The target is the LPS export ABC transporter periplasmic protein LptC from a Saprospiraceae bacterium.

Target sequence: MKYCIFIGLLLLLAASSCRKEAPVEDESLMALLRQGIEVGDSVQILYSDSARLKVMIEAPVMYQETNRRYHIQTFPKGIYVEFYDEEGVLTSTLRANYAQRKEQDRQVIVKDNVVYQSVQGDKLETSELMWNENDRLISTDKPYRLRRANGDLANGLMGFTANESFTYFKSHSVYNRFLFEEHKTDTLP

Starting minibinder sequence: ERYDFSEARALAIAERQAERLPPGARIRMRFKISDDRYILVRAIRDRDGSVRVEVRPLRDPRRQ

A model of the two together, with the target as the first chain:
């Protein structure tokens, strides 16, 4: 009698677990799959050209459109990127809590706790960055905080434009233009 | 809960990525499907513009 009661309770719990008591996240993911959106878990992407590593991307979750009308990759749980030079040597890293890549435009927007770092020790923090893959430029119109390798600090109110290796950097602010124009020859060899 | 990620889905993702590669470029992708199992995908855009994709399972030896 006791065994029958326990067995019946286990079957009920298993049925409930396999049915409508599934987490809300499971239903959301099933809805995405029905719309033709592929979901990747713990994704690593390595891009190479001429047998040389150029970019490494890691993310806990990636959404990919499965039809050709929508060429968008979304990284809703964050992204980590490594950039490499023509010698295959790491030059800089980028991390953020959200990213979206519009493949037709060759543009990547990263958002929320954006941190860009060069291997020389420069560190830049902002709320949003645009990476243009065609021009190989990184830019924002948002406030940013820059710490140079030598320890100097700079804050920009209107954003900046830089290259992927952070060897070229130009502030957009009128105030920062005056400051950076005085320092420009010091930071651009 | 995660959905079971398959080789067919990994292939579809890699094919779409490979269509945008310049000729001679390669992409490698790794997708986690469980604590110790992954799917590895390689895609190559050949100089004639054709795309080749290879998919294989990968097991993390540290979990064995």
């Amino acid at each position: 009698m006791k065994y029958c009661i326990f067995i019946g309770l286990l079957l009920l719990l298993a049925a409930s677990s396999c049915r409508k008591e599934a987490p809300v996240e499971d239903e959301s993911l099933m809805a995405l799959l029905r719309q033709g959106i592929e979901v990747g878990d713990s994704v690593q992407i390595l891009y190479s050209d001429s047998a040389r590593l150029k970019v490494m991307i890691e993310a806990p979750v990636m959404y990919q459109e499965t039809n050709r009308r929508y060429h968008i990759q979304t990284f809703p749980k964050g992204i980590y990127v490594e950039f490499y030079d023509e010698e295959g040597v790491l030059t800089s890293t980028l991390r953020a809590n959200y990213a979206q890549r519009k493949e037709q435009d060759r543009q990547v927007i990263v958002k929320d706790n954006v941190v860009y770092q060069s291997v020389q020790g420069d560190k830049l923090e902002t709320s949003e960055l645009m990476w243009n893959e065609n021009d190989r430029l990184i830019s924002t119109d948002k406030p940013y905080r820059l710490r140079r390798a030598n320890g100097d600090l700079a804050n920009g109110l209107m954003g900046f434009t830089a290259n992927e290796s952070f060897t070229y950097f130009k502030s957009h602010s009128v105030y920062n233009r005056f400051l950076f124009e005085e320092h420009k020859t010091d930071t651009l060899p | 809960e995660r959905y079971d990620f398959s080789e067919a889905r990994a292939l579809a993702i890699a094919e779409r990525q490979a269509e945008r590669l310049p000729p001679g470029a390669r992409i490698r992708m790794r997708f986690k499907i469980s604590d110790d199992r992954y799917i590895l995908v390689r895609a190559i855009r050949d100089r004639d513009g054709s795309v080749r994709v290879e998919v294989r399972p990968l097991r993390d030896p540290r979990r064995q």

All structures and outcomes here are computed predictions, and none comes from an assay.

The first mutant carries Y3L, R16S and R28P, and it underperforms the starting design in silico. Neither has a reliably predicted pose, so contacts cannot explain the difference. Proline lacks a backbone NH and may be a poor fit at position 28, in the binder's first strand. The starting design remains the parent.

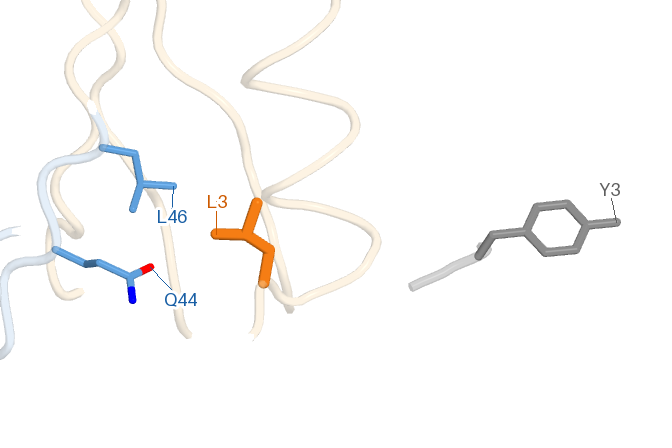
Y3L near target Q44 and L46, with the old binder laid onto the new pose, the old side chain gray, the new one orange and target residues blue. Only one of the repeated predictions is pictured each time, with dashes for its possible hydrogen bonds; the text goes by what most predictions agree on, which may be fewer bonds.

With Y3R, R9M and I27V, the mutant outperforms the parent by a wide margin. A confident pose emerges, in which M9 on the binder's first helix rests against target L29, L33, E38 and V39, and V27 on its first strand meets target Y47. Binder R3, in a loop, finds no lasting partner. Methionine plausibly suits this largely hydrophobic patch better than arginine, although no mutation is tested alone. This mutant becomes the parent.

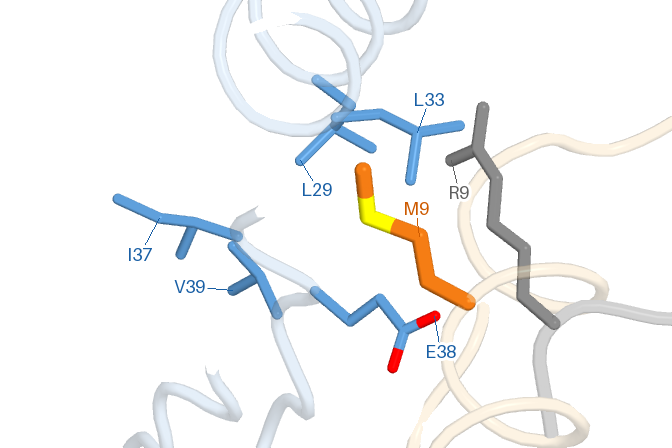
R9M beside target L29, L33, E38 and V39, with the old binder laid onto the new pose.

Combining F5K, I13P and R47Q gives a mutant that underperforms severely, and its pose becomes uncertain. In the parent, the binder's F5 lies against target L29 and M30, its I13 against target E38, V39, M62 and Q64, and its R47 only grazes target S50. Proline probably disrupts the helix while removing a well-placed hydrophobic side chain, and lysine at position 5 may add to the cost.

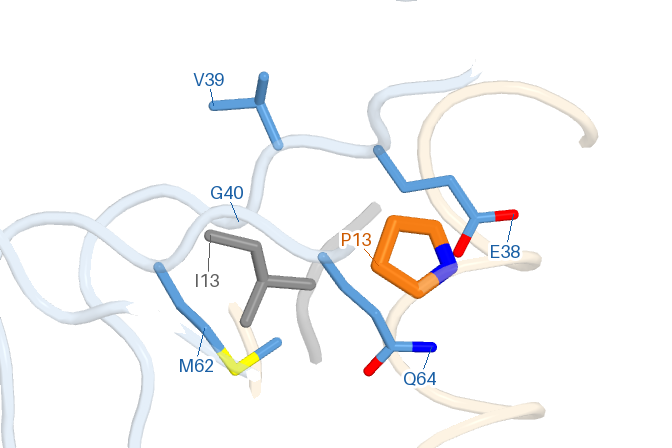
I13P with target E38, V39, G40, M62 and Q64.

The mutant with R3W and R30A also falls far short of the parent and has no dependable pose. Binder R3 has no stable contact to lose, whereas R30 lies against target Q44 and forms a backbone hydrogen bond with it. Alanine could still make that bond, but it offers less surface and favors strands less, which may matter here.

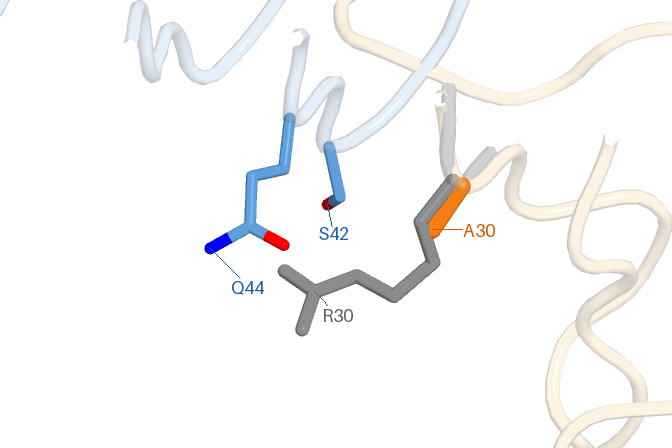
R30A near target S42 and Q44, with the mutant laid onto the parent's pose.

M9R and R16K together underperform heavily, leaving the binder without a settled placement. The first mutation returns a charge to the patch around target L29, L33 and V39. The second replaces a helix arginine that forms a salt bridge with target E38 and leans on target Q64 and T66. Lysine keeps the charge, but may not reproduce the reach and flat hydrogen-bonding group of arginine.

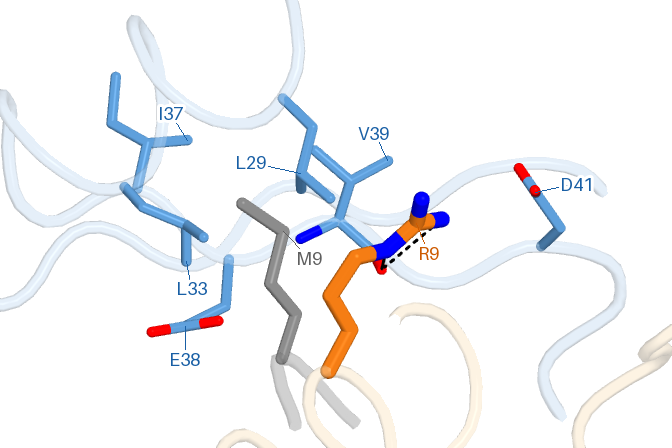
M9R with target L29, L33, E38 and V39.

A mutant bearing F5A, F31L and K32M underperforms the parent and adopts a different pose. Binder A5 loses the contacts that phenylalanine makes with target L29 and M30. On the first strand, F31 rests on target G40 and V43, while L31 only brushes target E38, V39 and G40. Binder K32 pairs its backbone with target D41, but M32 pairs with V39 and lies against L29 and L33. The new methionine may draw the strand into a less favorable register.

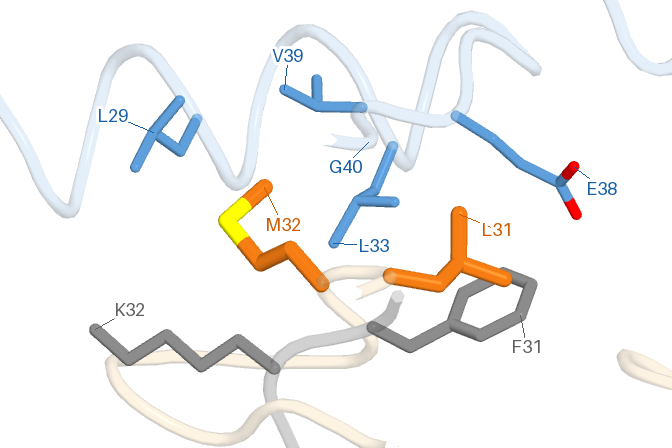
K32M and F31L near target L29, L33, E38, V39 and G40, with the old binder laid onto the new pose.

E1H with R16L underperforms by a large margin. Binder position 1 makes no lasting contact in either form, which points to R16L as the likelier cause. Leucine cannot form the salt bridge with target E38 and makes only glancing contact with target L33 and H71. The pose shifts, and binder F5, M9 and A12 part from target M30, V39 and E38, respectively.

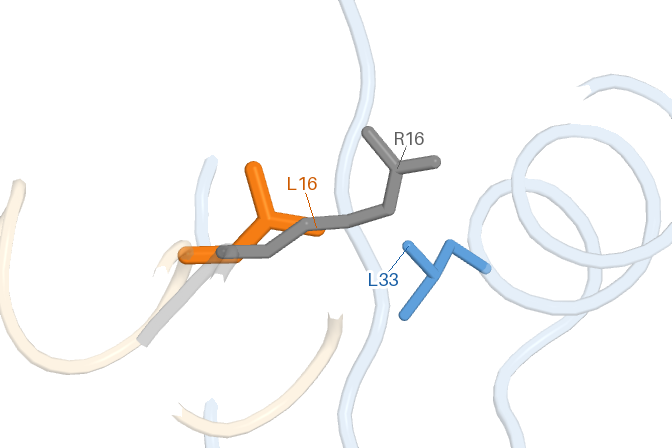
R16L near target L33, with the old binder laid onto the new pose.

The combination of M9K, R16G and K32N ranks far below the parent, with no trustworthy pose. Lysine puts a charge where binder M9 meets hydrophobic residues, and glycine removes the salt bridge to target E38 while probably loosening the helix. Asparagine shortens the side chain that lies along target D41 and S42. Any of these could contribute.

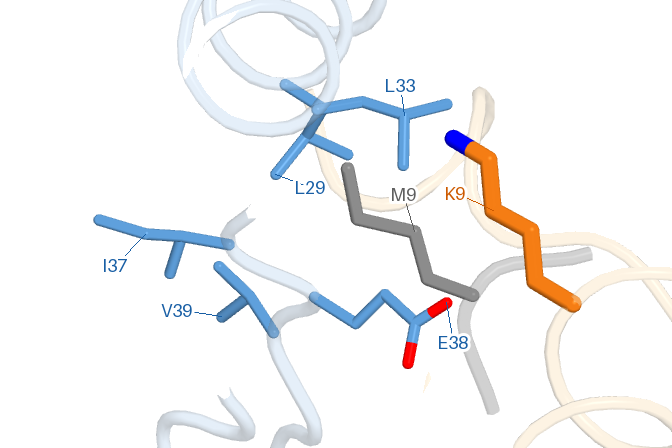
M9K near target L29, L33, E38 and V39, with the mutant laid onto the parent's pose.

Introducing Q17E and I44E yields a mutant that outperforms the parent. On the binder's helix, Q17 hydrogen-bonds to target Y47, Q73 and E103. Glutamate retains the bonds to Y47 and Q73 and forms a salt bridge with target R101, a likely source of the gain, since position 44 in the binder's second strand has no steady target contact. Binder G24 gains a backbone bond to target S50, and binder R16 trades target T66 for H71, although binder R20 now sits near the like charge of target R101. Both mutations are carried forward.

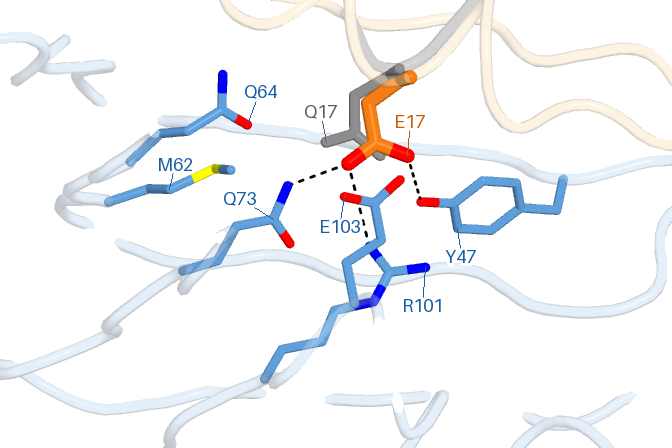
Q17E with target Y47, Q73, R101 and E103.

R3Y, F5E and R28E leave performance about level with the parent, which is retained. Binder Y3 loses a faint contact with target K20, and E5 only skims target L29, where F5 covers D26, L29 and M30. That patch therefore appears dispensable in this parent. Binder E28 keeps both the backbone bond and the packing with target L46, suggesting that charge matters little at this strand position.

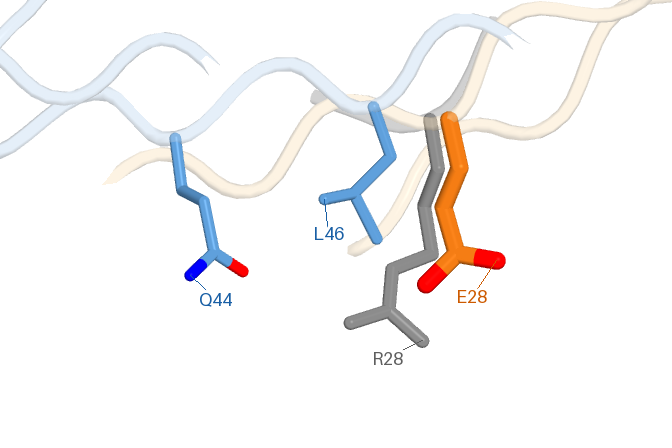
R28E beside target Q44 and L46.

The mutant containing A10R, R28I and R30H underperforms sharply. Binder I28 and H30 preserve the backbone bonds to target L46 and Q44, with H30 hydrogen-bonding further to Q44 in place of arginine's packing. In the helix, R10 loses alanine's light touch on target V39. The pose shifts, bringing binder A25 against target D49 but pulling binder F5 off target M30 and binder M9 off target L29 and V39. Strand pairing alone seems insufficient when the helix is displaced.

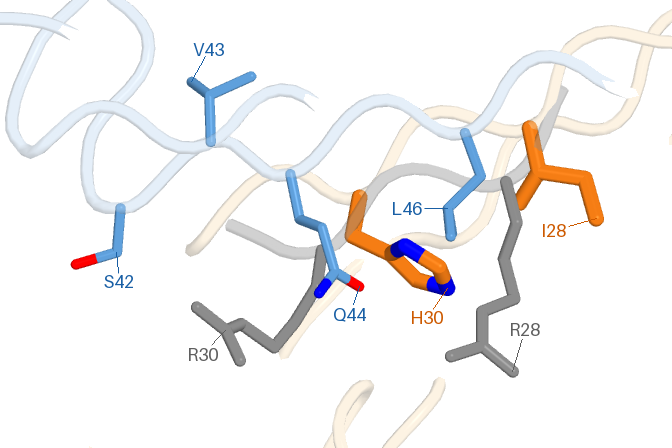
R30H and R28I with target S42, V43, Q44 and L46.

F5M, A12G and R20S produce a mutant that outperforms the parent. The pose shifts, and binder position 5 leaves target D26, L29 and M30 to rest on Q64 and form a backbone bond with V39. Binder R2 and R3 also engage target V39, and R2 forms a salt bridge with target D41. Binder S20 gives up arginine's salt bridge with target E103, but escapes the like charge of R101 and hydrogen-bonds to R106. These gains apparently outweigh the loss of target E38 at binder position 12, and of target L29, L33 and V39 at binder M9. The mutant becomes the parent, with credit belonging to the mutations as a set.

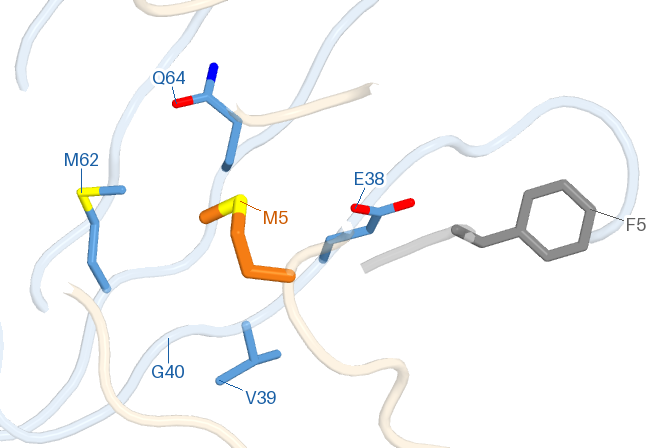
F5M near target E38, V39, M62 and Q64, with the old binder laid onto the new pose.

Pairing R16L with F31M makes the design underperform greatly, and the pose is no longer well defined. In this parent, binder R16 lies against target H71 and forms a salt bridge with target E103, while binder F31 sits on target V43 and M62. Leucine again removes a charge pair, and flexible methionine may fill the hydrophobic site less well than a ring.

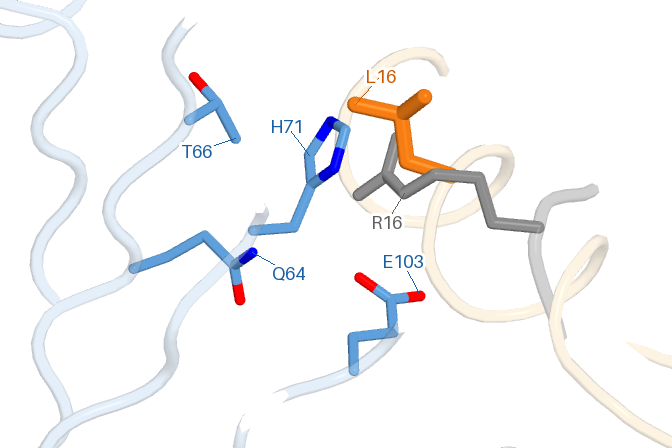
R16L with target Q64, T66, H71 and E103.

The mutant with I13G, R16E and M29N likewise trails far behind and lacks a reliable pose. Glycine strips away the binder's contact with target Q64, and glutamate would face the like charge of target E103. Asparagine puts a polar group where binder M29 meets target I45. Each change is chemically unfavorable, but their effects cannot be separated.

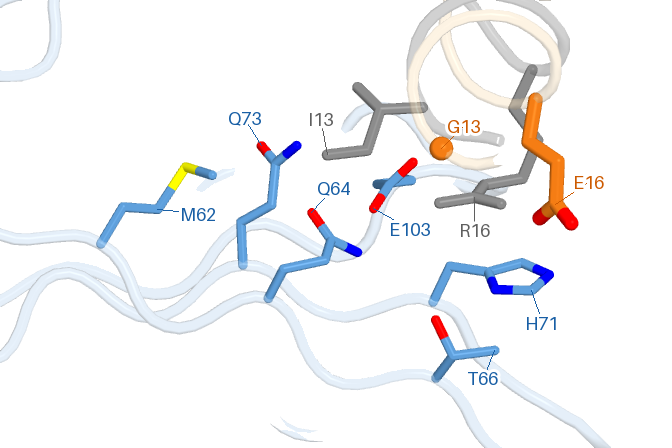
R16E and I13G near target Q64, H71 and E103, with the mutant laid onto the parent's pose.

R26Q, R30Y and F31Y perform much as the parent does and are not carried forward. Binder Q26 and Y30 maintain the backbone bonds to target S48 and Q44, so arginine seems unnecessary at either position. Binder Y31 rests on target G40 instead of V43 and M62. Binder E17 loses target Y47, perhaps offset by binder A25 reaching Y47 and binder M5 reaching target E38 and M62.

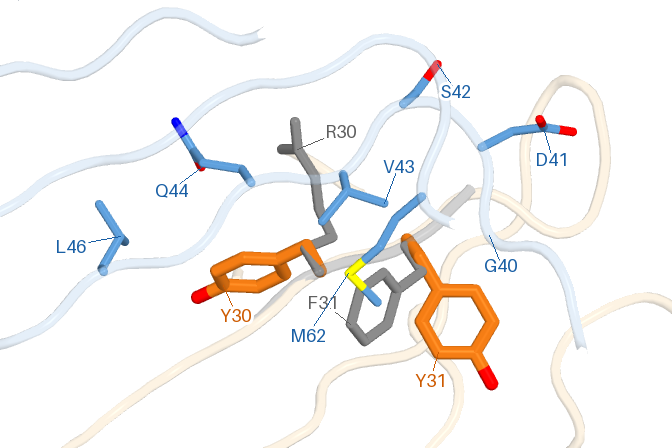
F31Y and R30Y with target G40, V43, Q44 and M62.

With R2K and R26H, the mutant underperforms the parent. Binder H26 keeps the backbone bond to target S48 and adds packing there, but K2 loses arginine's hold on target V39 and D41 and merely grazes D26. The pose shifts, returning binder M5 and M9 toward target L29, while binder R3 and M5 lose their backbone bonds to target V39. This suggests that R2 helps anchor the binder's N-terminal loop.

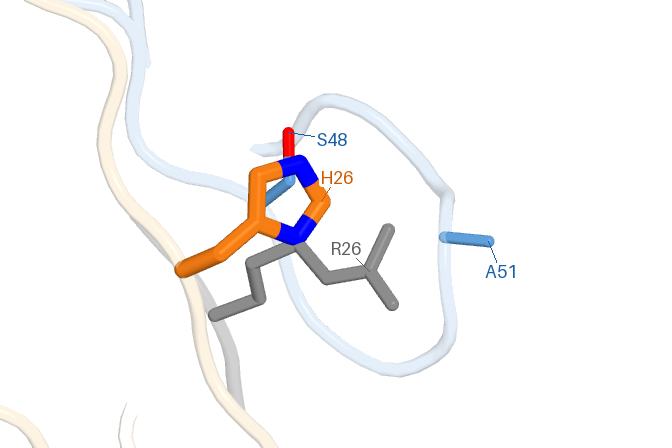
R26H beside target S48 and A51.

M5L, R30T and K32Y give a mutant that underperforms drastically, with no clear placement on the target. The parent's M5, R30 and K32 form backbone bonds with target V39, Q44 and D41, and the new residues could in principle do the same. Branching at binder position 5 or loss of lysine beside acidic target D41 might interfere, but the contacts do not settle the cause.

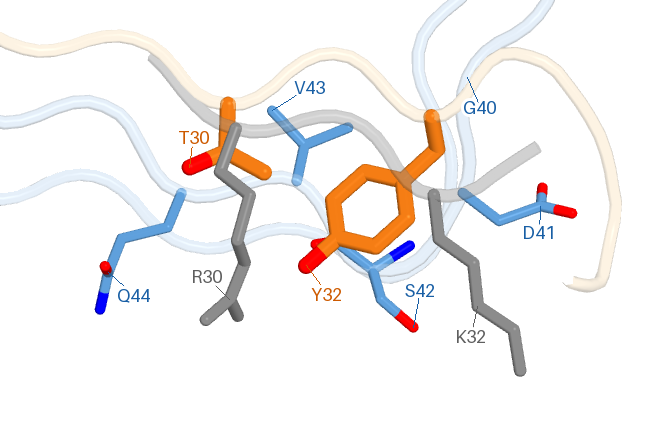
K32Y and R30T near target D41, S42 and Q44, with the mutant laid onto the parent's pose.

The best design overall is the last parent, which carries Y3R, F5M, R9M, A12G, Q17E, R20S, I27V and I44E. It far outperforms the starting design in silico and has a confidently predicted interface.

Final sequence: ERRDMSEAMALGIAEREAESLPPGARVRMRFKISDDRYILVRAERDRDGSVRVEVRPLRDPRRQ

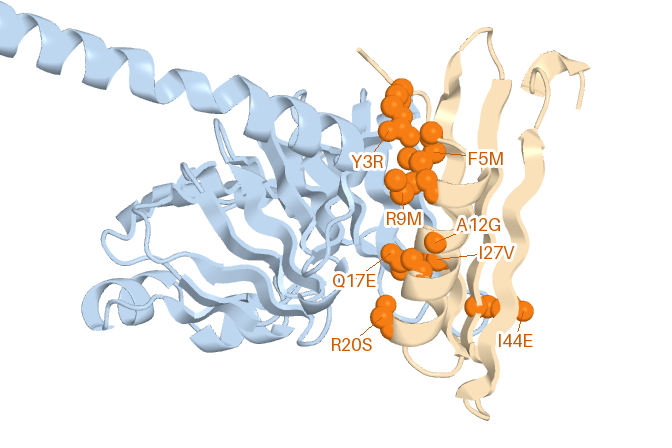
The final complex, with the target pale blue, the binder pale orange and side chains that differ from the start as orange spheres.

The predictions favor a binder that pairs with the target's exposed strand, joining binder positions 24, 26, 28, 30 and 32 to target S50, S48, L46, Q44 and D41 through the backbone. Some substitutions are tolerated at binder positions 26, 28 and 30, while lysine appears preferable at 32. The intervening side chains supply hydrophobic contact, with binder V27 on target Y47, M29 on I45, and an aromatic residue at 31 near V43 and M62.

On the binder's helix, the predictions favor hydrophobic M9 and I13 near target Q64, arginine at 16 facing target E103, glutamate at 17 facing target R101, R106 and Y47, and a small polar residue at 20. In its N-terminal loop, they favor arginine at 2 beside target D41, with R3 and M5 bonding to the backbone of target V39.

Changes to avoid in the binder include a positive charge at 9, proline or glycine at 13, replacement of R16, a polar residue at 29 and loss of the ring at 31. All of these appear only in combination with other mutations, so each preference remains an inference about predicted binding.